# Fitting a nanobody to Protease II

The surface at issue on Protease II, from Gammaproteobacteria, was a set of beta strands and their neighbouring loops, with hydrophobic, polar and charged side chains lying close together. The binder was a nanobody (VHH), a single antibody domain whose framework carries three variable loops, CDR1, CDR2 and CDR3.

Target sequence, possibly one domain of the protein: MEELIPPRENIMLEGFTLFTDWLVVEERQRGLTSLRQINRKTREVIGIAFDDPAYVTWIAYNPEPETARLRYGYSSMTTPDTLFELDMDTGERRVLKQTEVPGFMRRITAVNTCG

Starting nanobody: EVQLVESGGGLVQPGGSLRLSCAASGRTFSLALMAWFRQAPGQEREFVAGIVLSFDFILYADSVRGRFTNSRDNSKNTLYLQMNSLRAEDTAVYYCAALDAEGRDVWLNSDNMDYWGQGTLVTVSS

Predicted starting complex, target first:
Amino acid sequence: MEELIPPRENIMLEGFTLFTDWLVVEERQRGLTSLRQINRKTREVIGIAFDDPAYVTWIAYNPEPETARLRYGYSSMTTPDTLFELDMDTGERRVLKQTEVPGFMRRITAVNTCG
Amino acid sequence: EVQLVESGGGLVQPGGSLRLSCAASGRTFSLALMAWFRQAPGQEREFVAGIVLSFDFILYADSVRGRFTNSRDNSKNTLYLQMNSLRAEDTAVYYCAALDAEGRDVWLNSDNMDYWGQGTLVTVSS
């Protein structure tokens, strides 16, 4: 039996959502959040990952348990608040809604005035 | 309605063991989750361990993994928490909680449990 001790402790369970075939878990470690999907039958664990080095993600509103489609939110320094829909069976994802971020462009403008 | 009653708390020395029980009664057939939470003085209530009933999945907080064992007895609708290698930081009021999933479209996070027990105090001190 192989034991792998995670290099980082203090992983906090923030919440979860039940679907017919999947359990989705929201966790926090050292200020970062992550989502994992866990298959009921196979017990396979799949992380829901992004390319950014730091981000916040959260489980959004999922009123229909008899589906494989997860709605979740995502935000990073380069991506404004975005609502995604993931097909947990196929891994296909799409944007449902993305917040306009006029303040992001304004912050860039303010930094330029220092130069 | 679901009623949850905890028992098994008490005073124990560091390194000792305790077993908590949570008896569930009422409309227990629709429960999706039964879980243990704990609250130390001046702290927020935190998740300890749980069983996702429809998936038969056991979840542990990192701080208790390897020391605590969560289990249940379906015939008695009872959730157990076996606590071994107890430490002073495990001192808290331990609460049993449950989440109702009667096929509603609404999902709840861990902060929105539907039912809570009264709590049982665990004190770990030399």

Every structure and binding effect described here was predicted by computer, and none was measured at the bench. Each mutant was made from the parent sequence, meaning the best design up to that point, and compared with it. Swaps always refer to the nanobody, and residues are numbered sequentially along each chain, not by an antibody scheme.

1. L33V in CDR1, S54P in CDR2 and V106T in CDR3 were together predicted to impair binding. Neither the starting nanobody nor this mutant could be placed reliably on the target, so no contacts explained the result. The swaps shortened a hydrophobic side chain, constrained the backbone and added a hydroxyl, and their effects could not be separated. None was kept.

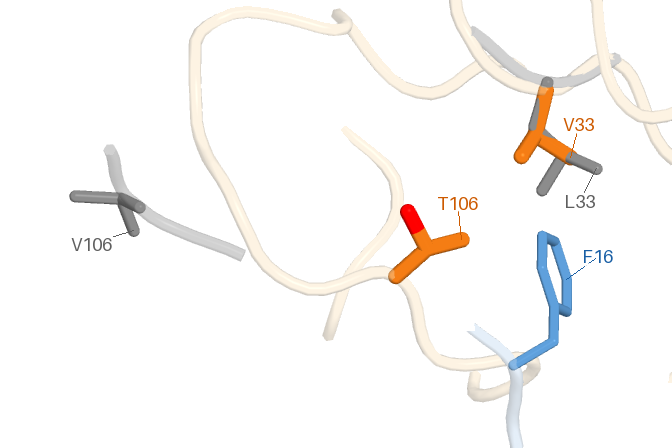
V106T and L33V near target F16, with the old binder laid onto the new pose, old side chains in gray, new ones in orange and the target in blue. Each close-up shows one of several predicted models, with close polar atoms joined by dashes; a bond that most other predictions lack is treated as absent in the text.

2. L33Q alone was predicted to impair binding. It put a polar amide in place of a hydrophobic CDR1 side chain, which suggested that this position preferred something nonpolar. With the binding pose still uncertain, no contact could support that idea, and the parent sequence kept its leucine.

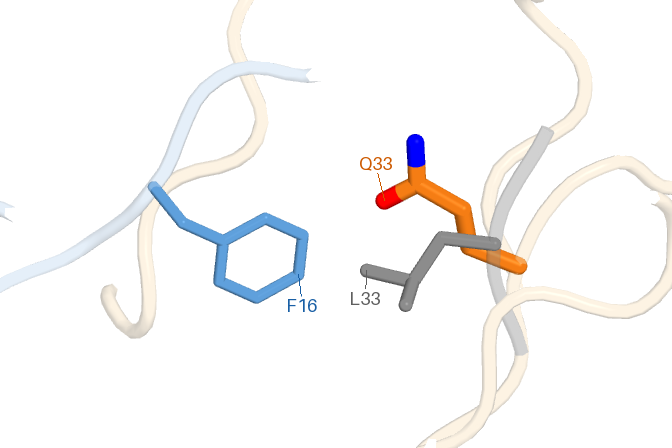
L33Q beside target F16.

3. With N109Q in CDR3, predicted binding stayed about the same. Glutamine preserved the amide and extended its reach by one carbon, but the nanobody still had no well-defined place on the target. The swap was dropped.

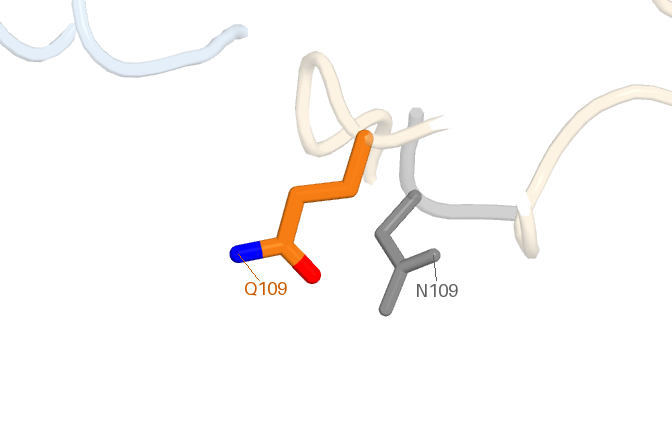
N109Q, with the old binder laid onto the new pose and no target residue near enough to draw.

4. Combining A32S in CDR1 with F55V and D56Y in CDR2 was predicted to impair binding. CDR1 gained a hydroxyl, while CDR2 lost an aromatic ring at one position and traded a negative charge for a ring at the next. No trustworthy pose showed which change mattered, and the parent sequence stood.

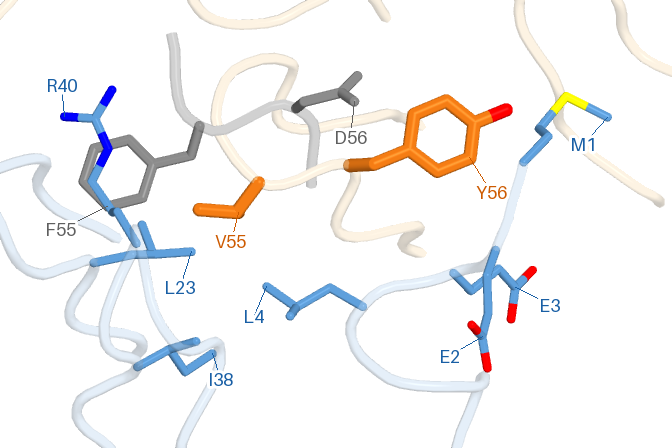
F55V and D56Y with target M1, E2, E3, L4, L23, I38 and R40.

5. The swaps S54I, F55H and L59I, all in CDR2, were predicted to impair binding. As in mutant 4, the nanobody gave up F55, a hint that phenylalanine was useful there. Both mutants carried other swaps and lacked a reliable pose, however, so the hint was weak. This set was discarded.

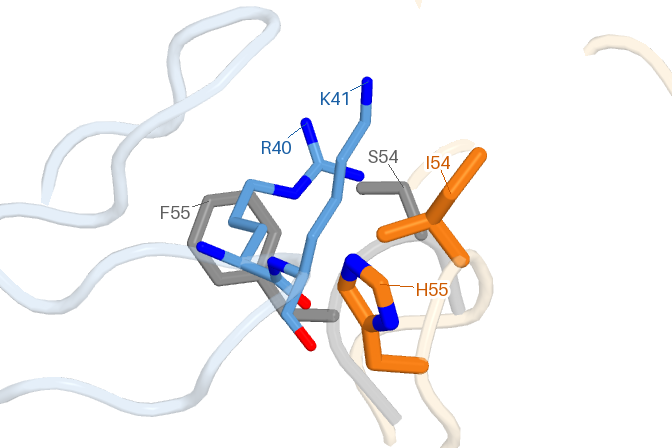
F55H and S54I near target R40 and K41, with the old binder laid onto the new pose.

6. F55W in CDR2, joined by R104A and D105R in CDR3, made little difference to predicted binding. Position 55 remained a large aromatic residue, while CDR3 lost an acid and had its arginine moved along by one place. The binding mode stayed unresolved, and the swaps were not carried forward.

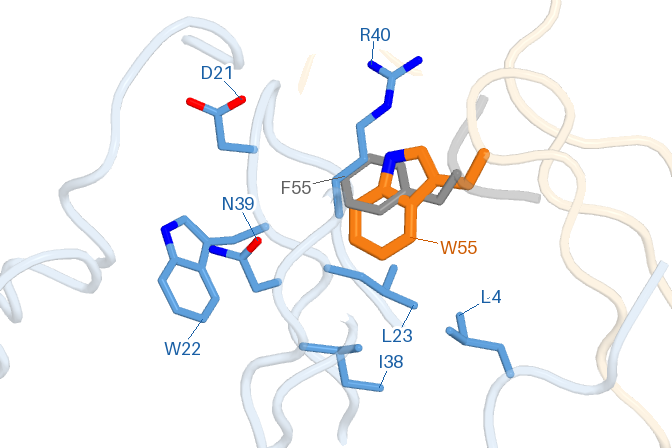
F55W among target L4, D21, W22, L23, I38, N39 and R40.

7. S110H in CDR3 left predicted binding essentially unchanged. Exchanging a small hydroxyl for an imidazole ring did not settle the nanobody onto the target, so there were no contacts to interpret. The starting nanobody remained the parent sequence.

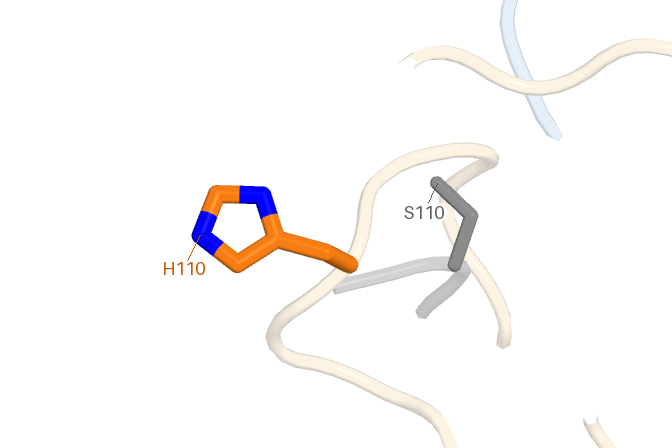
S110H, with the old binder laid onto the new pose and no target residue within drawing range.

8. L33F in CDR1, F57Y in CDR2 and R104N in CDR3 were together predicted to improve binding greatly. The nanobody now took up a defined pose. Its F33 rested against target F16, while Y57 lay on target L23 and I38 and hydrogen-bonded to target R36, a combination well suited to a ring bearing a hydroxyl. N104 hydrogen-bonded to target T17 and to the backbone of target L18 and N62, paired its own backbone with that of L18, and nestled against target L18 and P65. A short amide that both donates and accepts hydrogen bonds plausibly fitted this close to the target backbone better than a long, charged arginine. No swap was tested alone, so the credit belonged to the set. This mutant became the parent sequence.

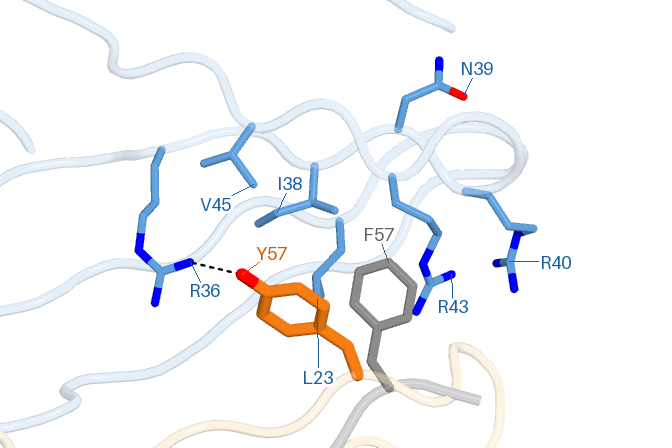
F57Y with target L23, R36, I38, N39, R40, R43 and V45.

9. The CDR3 swap D105T was predicted to improve binding. Aspartate had hydrogen-bonded to target T17, and threonine kept such a bond while also fitting snugly against that residue. Elsewhere, nanobody L59 gained contact with target F16. Threonine's methyl group probably supplied the extra packing on T17, though removing a charge may also have helped. T105 was carried into the parent sequence.

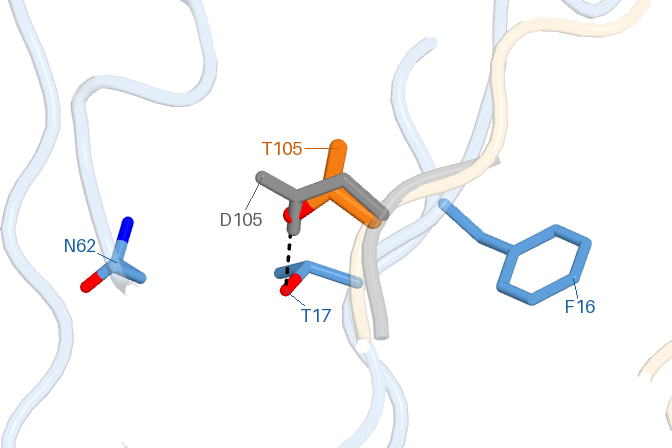
D105T beside target F16, T17 and N62.

10. A mutant carrying V52I in CDR2 with W107R and D111A in CDR3 was predicted to impair binding. W107 had spread across target E14, G15, E26 and I59, whereas arginine made only a salt bridge to E26. I52 still touched target F16 and L23 but lost valine's contact with target L18, and position 111 had no lasting contact in either form. Nanobody F47 also let go of target L13, and L59 of target F16 and V25. The likeliest reading was that a charge pair could not replace tryptophan's broad face, although that swap was not isolated. The parent sequence was retained.

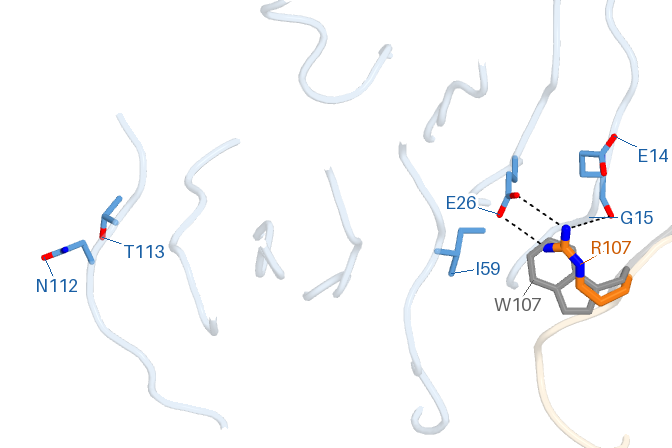
W107R with target E14, G15, E26, I59, N112 and T113.

11. F55D in CDR2 was predicted to impair binding severely. The phenylalanine had been surrounded by target L18, W22, L23, I38, N39, R40 and R43, with its backbone hydrogen-bonded to R43. Aspartate exchanged all of this for a salt bridge to target R40. The hydrogen bonds from the nanobody's S54 backbone to target R40 and from Y57 to target R36 also disappeared, as did the contact between L59 and target V25. Despite its arginines, this pocket appeared to need a large nonpolar group, which may also have steadied the rest of CDR2. F55 stayed.

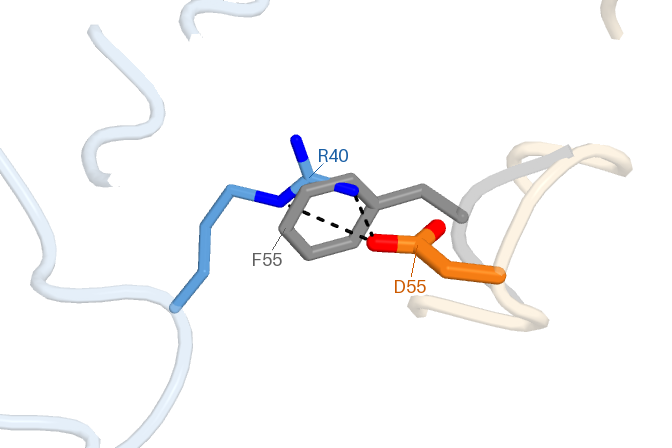
F55D and target R40, with the old binder laid onto the new pose.

12. When V52I in CDR2 was paired with A101K and M113F in CDR3, predicted binding held about level. Neither CDR3 position engaged the target consistently, before or after. I52 again kept target F16 and L23 while losing L18. In addition, nanobody S54 lost its backbone bond to target R40, and F55 slipped away from target W22 and I38. The contacts did not explain why these losses cost so little. The apparent tolerance of V52I did add to the suspicion on W107R in mutant 10. None of these swaps was adopted.

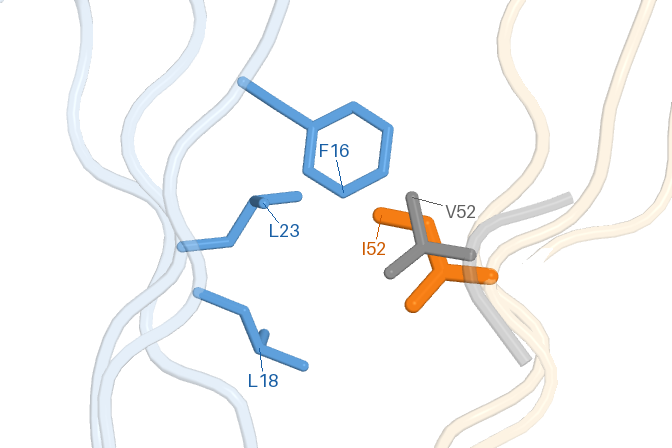
V52I with target F16, L18 and L23.

13. T105D, V106E and L108R, all in CDR3, were predicted to impair binding sharply, and the mutant no longer had a dependable pose. In the parent sequence, T105 had engaged target T17, V106 had leaned on target F16, and L108 had covered target L13 through F16. The backbones of V106 and L108 had also hydrogen-bonded to those of target F16 and E14, much as neighbouring beta strands do. T105D alone would simply have restored mutant 8, which had a defined pose, so the larger damage probably came from placing a charge at 106, 108 or both, against largely nonpolar partners. The mutant was rejected.

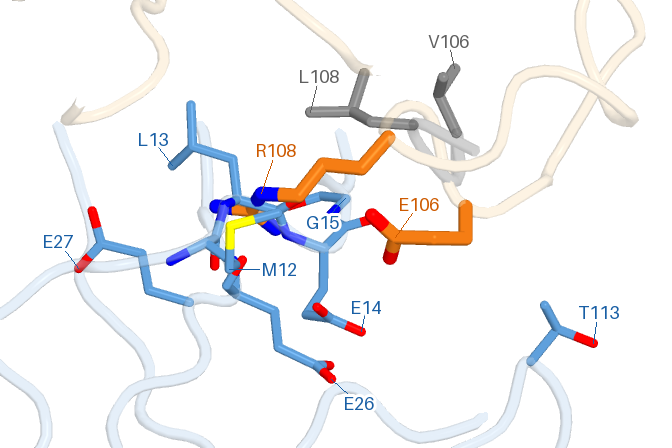
L108R and V106E with target M12, L13, E14, G15, E26, E27 and T113, the mutant laid onto the earlier design's pose.

14. On its own, M113F in CDR3 had no appreciable effect on predicted binding. Neither methionine nor phenylalanine held a persistent contact with the target, in agreement with mutant 12. The added ring seemed to have no partner there, and the parent sequence kept M113.

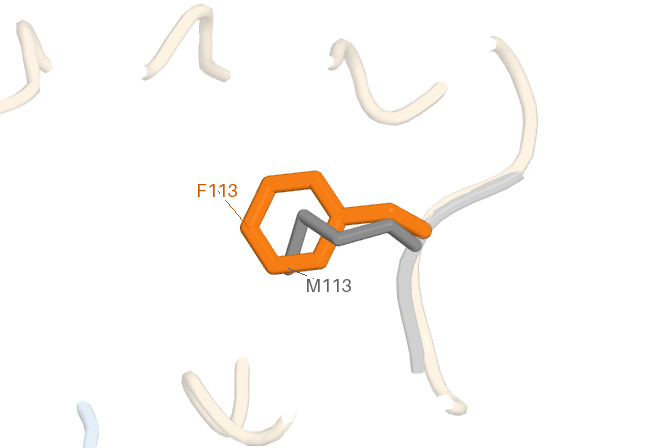
M113F, with no target residue close enough to draw.

15. T105S in CDR3 was predicted to impair binding. Serine preserved the hydrogen bond to target T17 but lost threonine's close fit against it, and the nanobody's neighbouring N104 lost its own hydrogen bonds to T17. Serine is uncharged too, so threonine's advantage over aspartate was unlikely to be purely a matter of charge. Its methyl group, absent from both alternatives, probably added packing and helped hold the loop in position. T105 was retained.

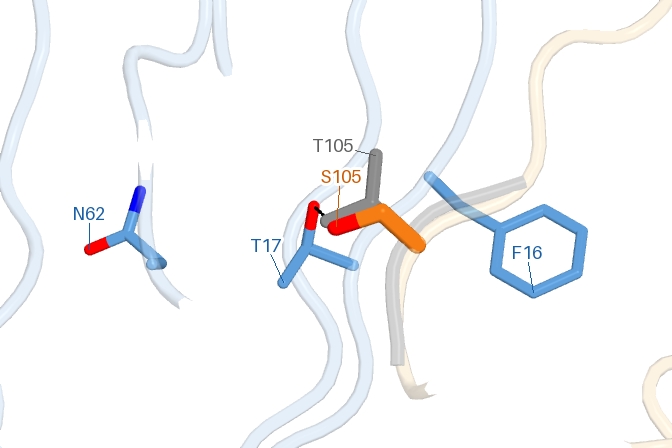
T105S beside target F16, T17 and N62.

16. After G103S in CDR3, predicted binding was much as before. Neither residue made sustained contact with the target, even though the position adjoined the nanobody's closely engaged N104. The loop apparently had room for a small side chain but gained nothing from it, so glycine remained.

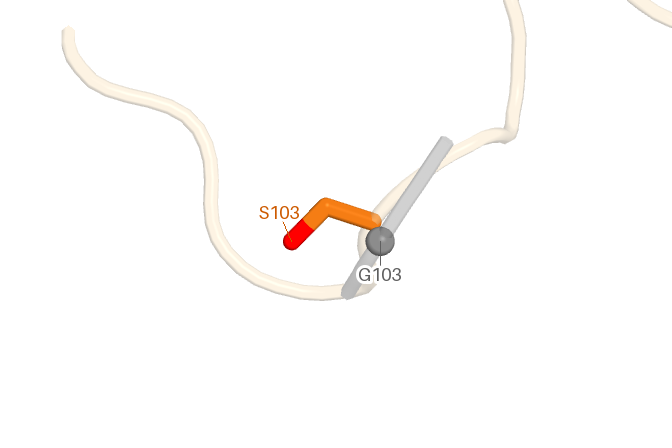
G103S, with no target residue near enough to show.

The best design overall was mutant 9, which carried L33F, F57Y, R104N and D105T. It was predicted to bind far better than the starting nanobody, and its interface was modelled with moderate confidence.

Final nanobody: EVQLVESGGGLVQPGGSLRLSCAASGRTFSLAFMAWFRQAPGQEREFVAGIVLSFDYILYADSVRGRFTNSRDNSKNTLYLQMNSLRAEDTAVYYCAALDAEGNTVWLNSDNMDYWGQGTLVTVSS

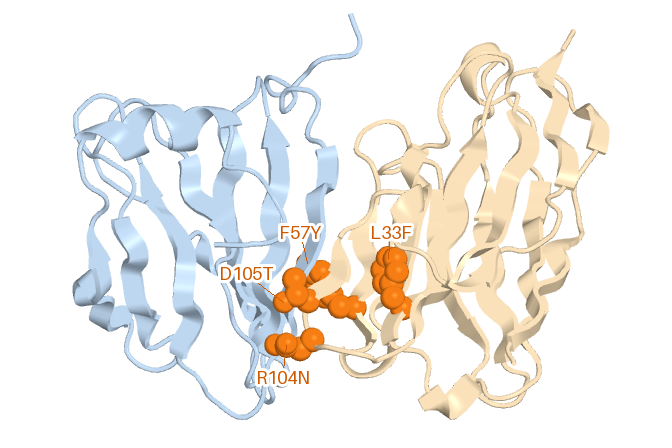
The whole final complex, with the target in pale blue, the nanobody in pale orange and the side chains that differ from the start as orange spheres.

On this target, the predictions favored a CDR3 that ran along the strand from target L13 to L18 and paired with its backbone through nanobody positions 104, 106 and 108. The preferred loop had a compact hydrogen-bonding asparagine at 104, threonine's hydroxyl and methyl at 105, nonpolar side chains at 106 and 108, and a broad tryptophan at 107. Of these, only the preference at 105 was tested by single swaps.

They also favored a large aromatic residue at nanobody position 55, filling the pocket around target L18, W22, L23 and I38, with a tyrosine at 57 reaching target R36. The nanobody's F33, F47, V52 and L59 formed a nonpolar cover over target L13, F16, L18, L23 and V25, while framework D62 met the target loop at N10 and I11.

The main thing the predictions argued against was replacing hydrophobic interface residues with charged ones, even where a salt bridge could form. They also disfavored trimming T105 to serine, and offered no reward for the swaps tried at nanobody positions 101, 103 and 113, which lacked a steady partner on the target.